The target was a LytTR family transcriptional regulator from Bacteroidales.

Target sequence: MKELIFSNSGTELLKIRPEDIIYIEADGNYCCMHLRGGFKQQLWFNRQRFISIISSQLRDEKPTFIVVGRSYIINMAYIFRINPVQSEVVLFDSAAPAQTSLHASQEALNRLKKEILAINQTKDYE

Starting minibinder sequence: MSFPDLLDEDAILYLIFGNKKGNPVLIYLSKDKVYVVIIDKDGDIDVKVYTPEEYERIRHKLQ

The predicted pose of the binder on its target:
Amino acid sequence: MKELIFSNSGTELLKIRPEDIIYIEADGNYCCMHLRGGFKQQLWFNRQRFISIISSQLRDEKPTFIVVGRSYIINMAYIFRINPVQSEVVLFDSAAPAQTSLHASQEALNRLKKEILAINQTKDYE
Amino acid sequence: MSFPDLLDEDAILYLIFGNKKGNPVLIYLSKDKVYVVIIDKDGDIDVKVYTPEEYERIRHKLQ
Repeated sequence: MKELIFSNSGTELLKIRPEDIIYIEADGNYCCMHLRGGFKQQLWFNRQRFISIISSQLRDEKPTFIVVGRSYIINMAYIFRINPVQSEVVLFDSAAPAQTSLHASQEALNRLKKEILAINQTKDYE
Repeated sequence: MSFPDLLDEDAILYLIFGNKKGNPVLIYLSKDKVYVVIIDKDGDIDVKVYTPEEYERIRHKLQ
């Protein structure tokens, strides 16, 4: 298991296991990393920089990260419920007292639903 | 990570994971194309283009 190592705000070093990242919330300039156990870590760089870091360091087949809309990068291991009609994806973290509900377009959530079905089935129904 | 010249302008990053060789894999979606971007340990970037149907047939090999 390989940890992610990167700088945050120039002087801060972050050492983070990929499996502890639940999701990244981005606002165009900066990211907030939501960690297992309900902890948040502000990142002082944008989503593209976060992608660059994980794409240069991520070495294991798990976790798989999925981009959902412009705002989220989600660790698929935490996805619990997807309701495209209500534009809702719910993440479950057994280490935290409450589940997380995120908003995304119906189109994005329909793609997410199809991806989960594809990953969890080795054969399609006819 | 900067390879926009290798992808259609409308390509959207979709998946990020590591393969069995320990190399990062990025999946980009465009209209009727799937871009599979693999970055080796030396930082060299390989881009393959598939239709969605071709991608579904080969995706198990990307793990």

Every structure and binding outcome described here was predicted by computation, and none was measured.

The first variant introduced F17M/G18Q/L29I/R59M into the starting binder, the initial template. Binder Phe17 had rested on target Thr64, Gly18 had formed backbone hydrogen bonds with target Asp60 and Glu61, Leu29 had grazed target Arg111, and Arg59 had formed a salt bridge with target Glu115. The variant was predicted to diminish binding. No reliable pose emerged to show why.

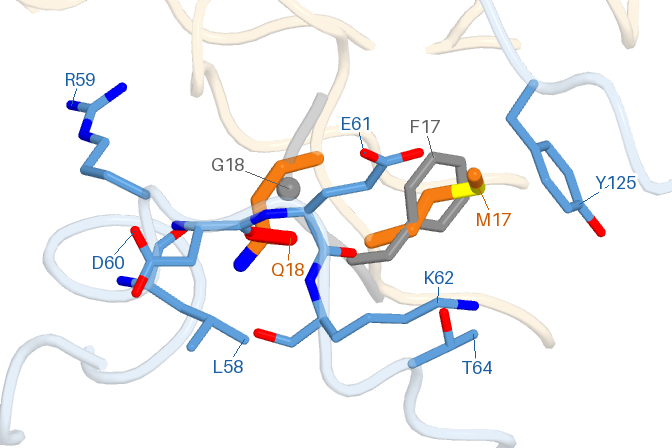
G18Q and F17M are shown with old side chains in gray, new ones in orange, and target residues, including Asp60, Glu61 and Thr64, in blue. These views use one predicted model apiece and draw its polar contacts as dashes; the discussion ignores those that don't recur across predictions.

F17H/G18N/N19L/E56Q again replaced binder Phe17 and Gly18, along with Asn19, near target Arg59 and Glu61, and Glu56, near target Ala118. Predicted binding diminished. The binder could not be placed with confidence, leaving the cause open.

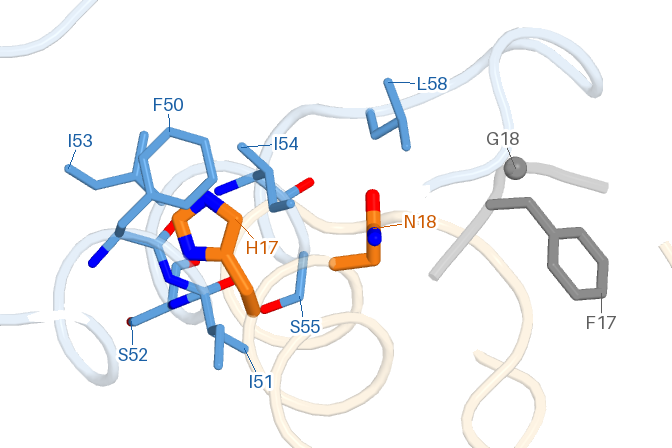
F17H and G18N are overlaid on the template's pose beside target Phe50 through Ser55 and Leu58.

K20F/Q63N altered two binder loop residues: Lys20 lay against target Glu61, which Gln63 only brushed. The pair was predicted to diminish binding, and the pose was too uncertain to interpret.

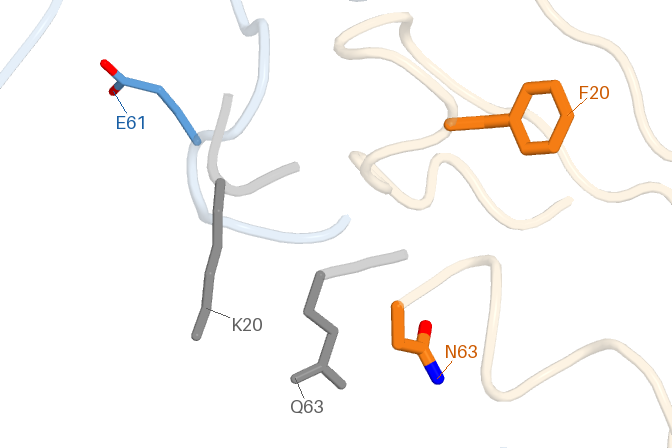
Q63N and K20F appear with target Glu61.

P24G removed a proline in the binder's second strand that had contacted target Ser55 and Arg59. This substitution was predicted to boost binding and was carried forward. Gly24 only skimmed target Ser55 and Leu58, but binder Ile16 gained packing against Ser55. Removing the rigid ring may have let the neighboring first strand settle against the target.

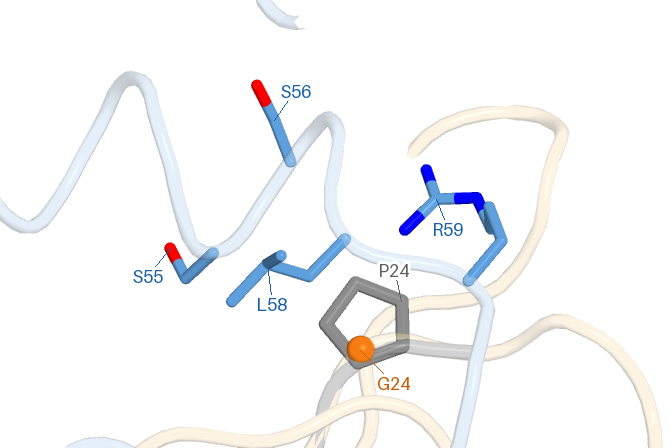
P24G is shown near target Ser55, Leu58 and Arg59.

L13D/Q63K replaced binder Leu13, which sat against target Ile51 and Val67, and Gln63, beside target Glu61. The variant was expected to diminish binding. Asp13 formed a salt bridge with target Arg111 and Lys63 a hydrogen bond with target Thr64, while binder Tyr14 lost its packing on target Ile66 and Arg111 and its hydrogen bond to Glu115. The new polar contacts apparently did not repay the disturbed hydrophobic packing.

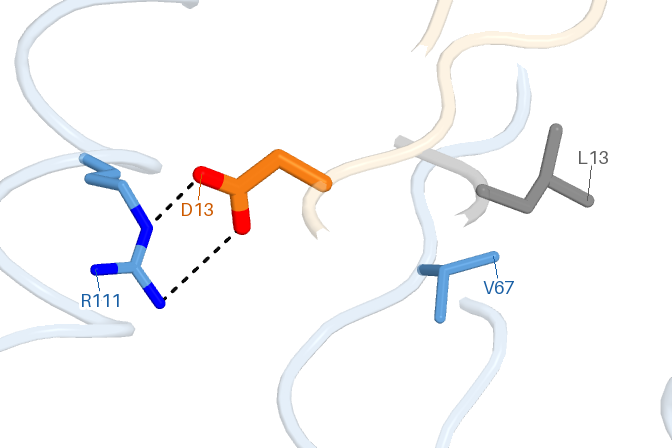
L13D is shown with target Val67 and Arg111, with the template overlaid on the new pose.

In I16Y/G18R/G24V/L26E, binder Ile16 had contacted target Ile51, Ile54 and Ser55 and paired with the backbone of target Phe65. Binder Gly18 had bonded to the target loop, while Gly24 and Leu26 lay by target Ser55. Computed binding diminished. The pose shifted, with Tyr16 reaching target Leu58 and Pro63 and losing the Phe65 pairing. Tyrosine may have been too large for the isoleucine's site, although it was not tested alone.

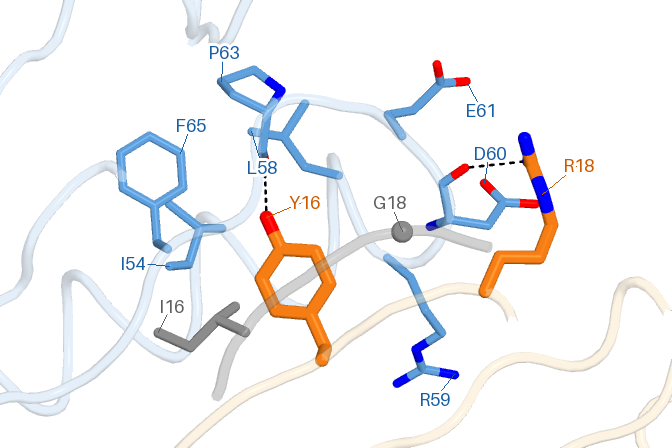
I16Y and G18R appear with target Leu58, Asp60, Pro63 and Phe65.

M1I/Y14W/L15V/K41Q changed binder Tyr14 and Leu15, which both touched target Ile66 and Glu115, together with Met1 on target Ser52 and Lys41 near target Arg59. These substitutions were predicted to diminish binding. Trp14 reached target Leu112 but lost the hydrogen bond to Glu115, and Val15 no longer reached Glu115. Reduced packing at binder positions 1 and 15 may have contributed.

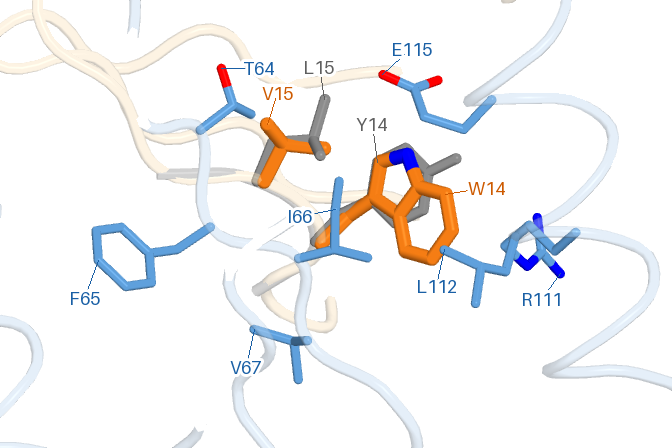
Y14W and L15V are shown against target Ile66, Arg111, Leu112 and Glu115.

Y14L/L29F exchanged binder Tyr14, hydrogen-bonded to target Glu115, and Leu29, at the edge of target Arg111. The pair was predicted to boost binding and entered the template. Leu14 kept the packing on target Ile66, Arg111 and Glu115 and the backbone bond to Val67, while Phe29 lightly touched Glu115. The tyrosine's side-chain hydrogen bond thus seemed dispensable, but the contacts did not explain the gain.

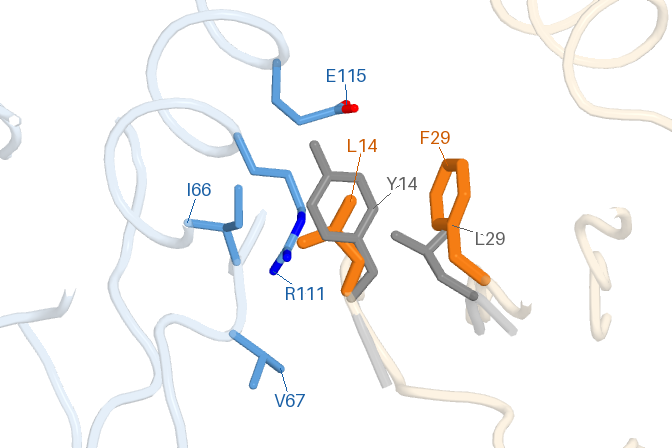
Y14L and L29F appear with target Ile66, Val67, Arg111 and Glu115.

L13S/F17I/G18M/N23E replaced binder residues that touched target Ile51 and Val67 (Leu13), Thr64 (Phe17), Asp60 and Glu61 (Gly18) and, faintly, Leu58 (Asn23). Predicted binding diminished sharply. In a shifted pose, Ser13 and Ile17 made little contact, and binder Ile16 left target Ile51 and Ile54. Weakened hydrophobic anchoring of the first strand was a likely cause.

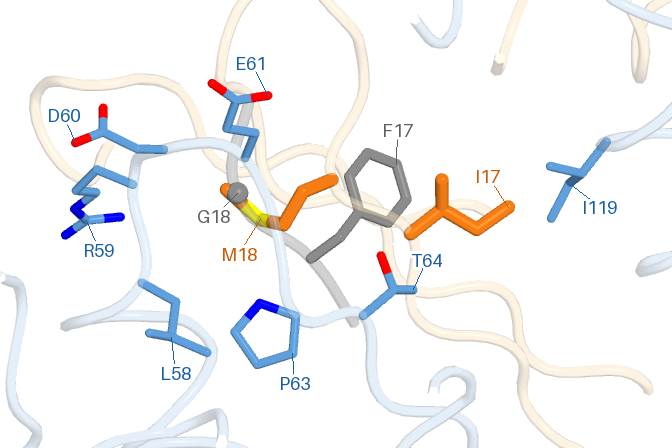
F17I and G18M are shown near target Arg59, Asp60 and Thr64.

L13Y/I16L/F17Y/L26F altered binder Leu13 and Ile16, both on target Ile51, as well as Phe17 on target Thr64 and Leu26 on target Ser55. The set was predicted to diminish binding greatly. The binder moved, and Leu16 merely grazed target Pro63, without pairing to Phe65. Bulkier or differently branched side chains may have fitted this surface poorly.

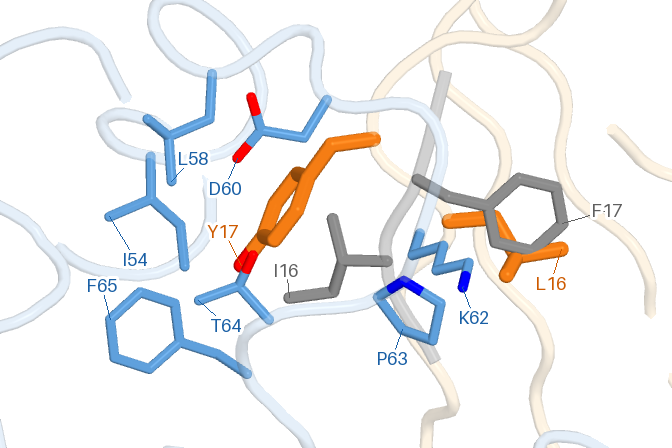
I16L and F17Y appear with target Ile54, Pro63 and Phe65, with the template overlaid on the new pose.

L13F/L14K/R59P/Q63H changed the two binder leucines beside target Val67, the arginine paired with target Glu115 and the glutamine on target Glu61. Modelled binding diminished markedly. Lys14 took over the salt bridge to Glu115, and the backbone bond to Val67 passed to Phe13, suggesting that the strand had slipped. Proline may also have disturbed the binder's second helix.

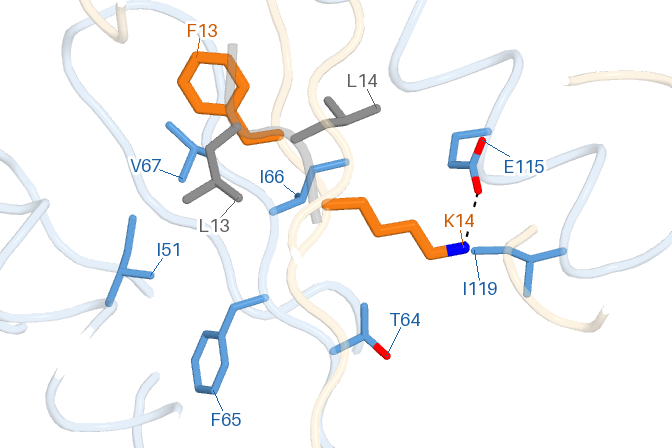
L14K and L13F are shown with target Thr64, Val67 and Glu115.

P4F replaced a proline in the binder's first helix that had no stable target contact. It was predicted to diminish binding. Phe4 met target Ser52 in a shifted pose that rearranged the packing of binder Leu13 and Leu14, but these changes offered no clear explanation.

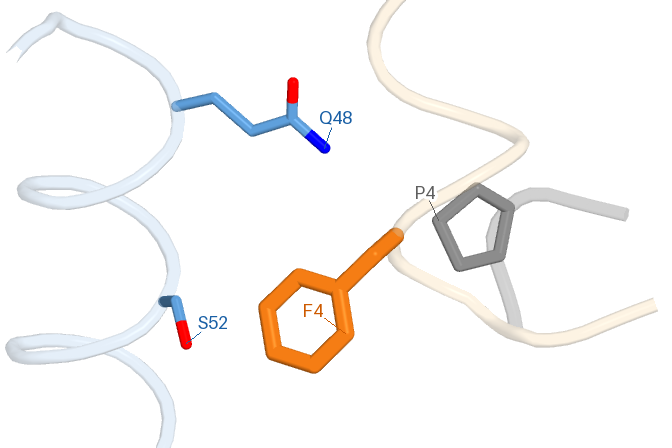
P4F appears beside target Gln48 and Ser52, with the template overlaid on the new pose.

M1N/L14W/G18N/R59W replaced binder residues whose target partners included Ser52, Ile66, Asp60 and Glu115, respectively. The variant was expected to diminish binding severely. It adopted a different pose, with Trp14 against target Ile51, Ile54 and Ser55, where binder Ile16 had been. The large ring may have favored this competing arrangement.

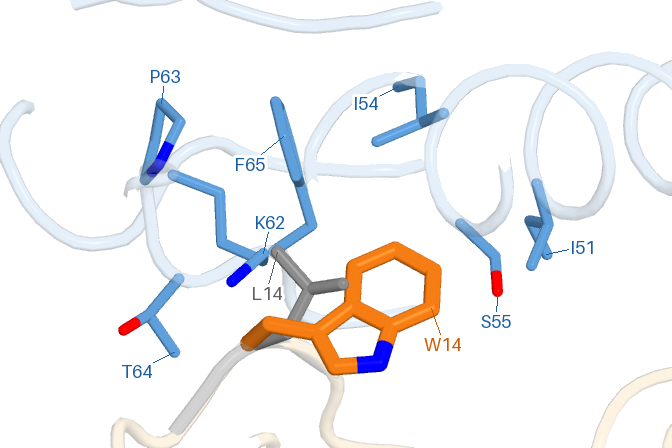
L14W is shown with target Ile51, Ile54, Ser55 and Phe65, with the template overlaid on the new pose.

I16V/Q63E shortened binder Ile16, on target Ile51, Ile54 and Ser55, and put a charge at Gln63, on target Glu61. Predicted binding diminished greatly. Val16 kept its backbone pairing but no longer reached Ile51, and Glu63 lost contact with the target. Either the missing methyl group or repulsion between the glutamates could have been responsible.

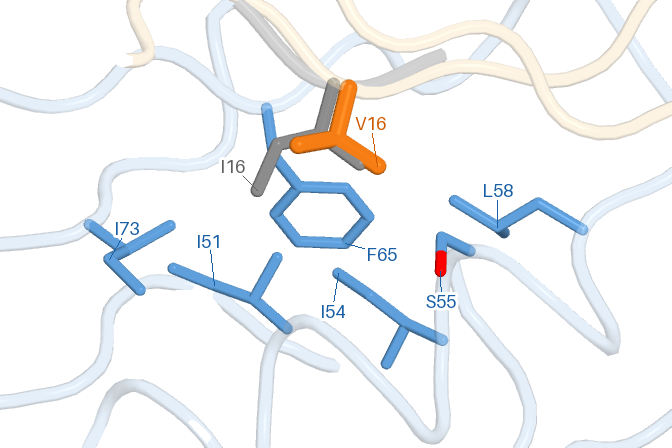
I16V appears with target Ile51, Ile54, Ser55 and Phe65.

R59F replaced only the binder arginine that paired with target Glu115. It was predicted to diminish binding sharply. Phe59 lay against target Ile119 instead, which suggested that a hydrophobic contact could not stand in for the salt bridge.

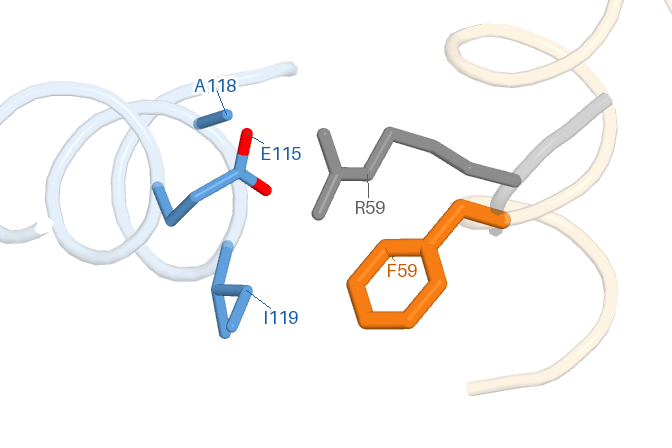
R59F is shown near target Glu115, Ala118 and Ile119.

L6D/I16P/N19D/I38R changed binder Ile16, paired with target Phe65, and Asn19, near target Arg59 and Asp60, plus Leu6 and Ile38, which lacked stable target contacts. Computed binding diminished steeply. The pose shifted, and the backbone bonds to target Phe65 and Val67 both disappeared. Proline has no amide hydrogen to donate and probably disrupted the strand pairing.

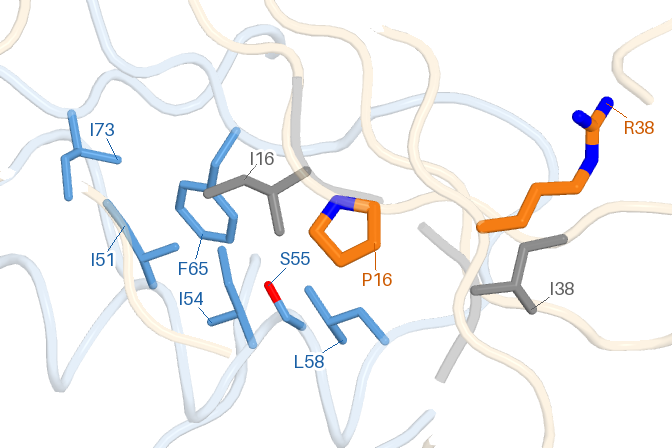
I16P and I38R are shown with target Ile54, Ser55 and Phe65.

L14Y/I16L/G18K/K20E replaced binder Leu14, on target Ile66, Arg111 and Glu115, and Ile16, on target Ile51, Ile54 and Ser55, along with Gly18 and Lys20 by target Glu61. The combination was predicted to diminish binding greatly. In the shifted pose, Leu16 retained only Ile51 among its packing partners, and Lys18 approached target Arg59. Poorer packing and charge repulsion plausibly both contributed.

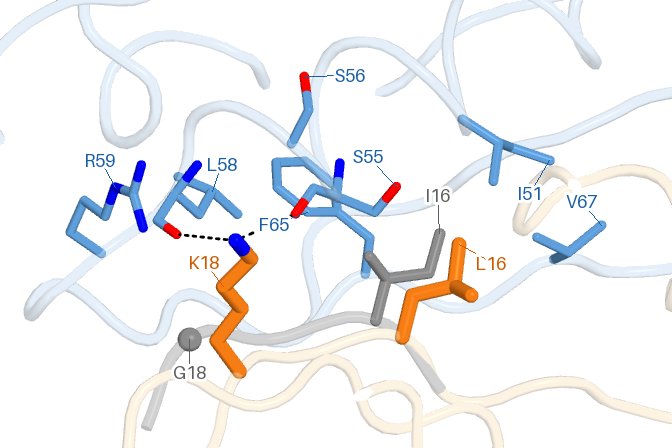
I16L and G18K appear with target Ile51, Ser55, Arg59 and Phe65.

P4F/L6E/G18A/S30A changed binder Gly18, backbone-bonded to target Asp60 and Glu61, and three residues without stable target contacts. It was predicted to boost binding and became the template. Ala18 traded those bonds for packing on target Leu58, Arg59 and Asp60, while the other new residues stayed off the interface. Binder Asp8 gained a salt bridge to target Arg47, and binder Ile12 met target Glu107 and Ala108. The binder's adjacent leucines also exchanged partners, Leu13 moving to target Ile66, Arg111 and Leu112, and Leu14 to target Ile51 and Val67. A methyl group may have suited the target loop, but no substitution could be credited individually.

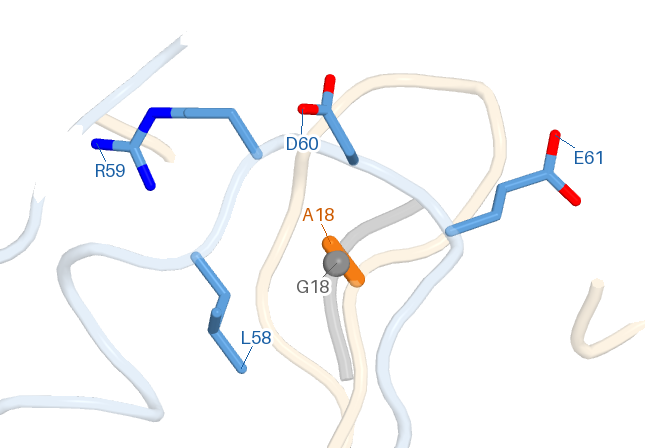
G18A is shown against target Leu58, Arg59, Asp60 and Glu61.

The best design overall carried P4F/L6E/Y14L/G18A/P24G/L29F/S30A. It was predicted to bind far better than the starting binder, with a confidently modelled interface.

Final sequence: MSFFDELDEDAILLLIFANKKGNGVLIYFAKDKVYVVIIDKDGDIDVKVYTPEEYERIRHKLQ

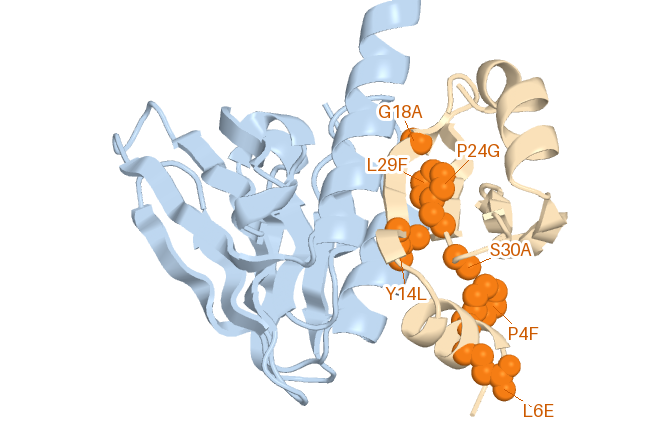
The final complex is shown with the target in pale blue, the binder in pale orange and the side chains that differ from the start as orange spheres.

The predictions favored a hydrophobic binder strand whose backbone paired with target Val67 and Phe65 through positions 14 and 16. Leucines suited binder positions 13 to 15, and phenylalanine at 17 covered target Thr64. Isoleucine at 16 spanned target Ile51, Ile54 and Ser55, and every variant replacing it fared worse, although always with other substitutions present. Small residues were preferred beside the target's Leu58 to Glu61 loop: alanine or glycine at binder position 18 and glycine at 24. Around this core, the models favored keeping binder Arg59 opposite target Glu115, and the best design also paired binder Asp8 and Glu56 with target Arg47 and Arg111, respectively. The predictions argued against losing the binder Arg59 salt bridge and, less firmly because the substitutions came in groups, against polar or bulky aromatic residues at 13 and 14, proline at 16, and side chains larger than alanine at 18.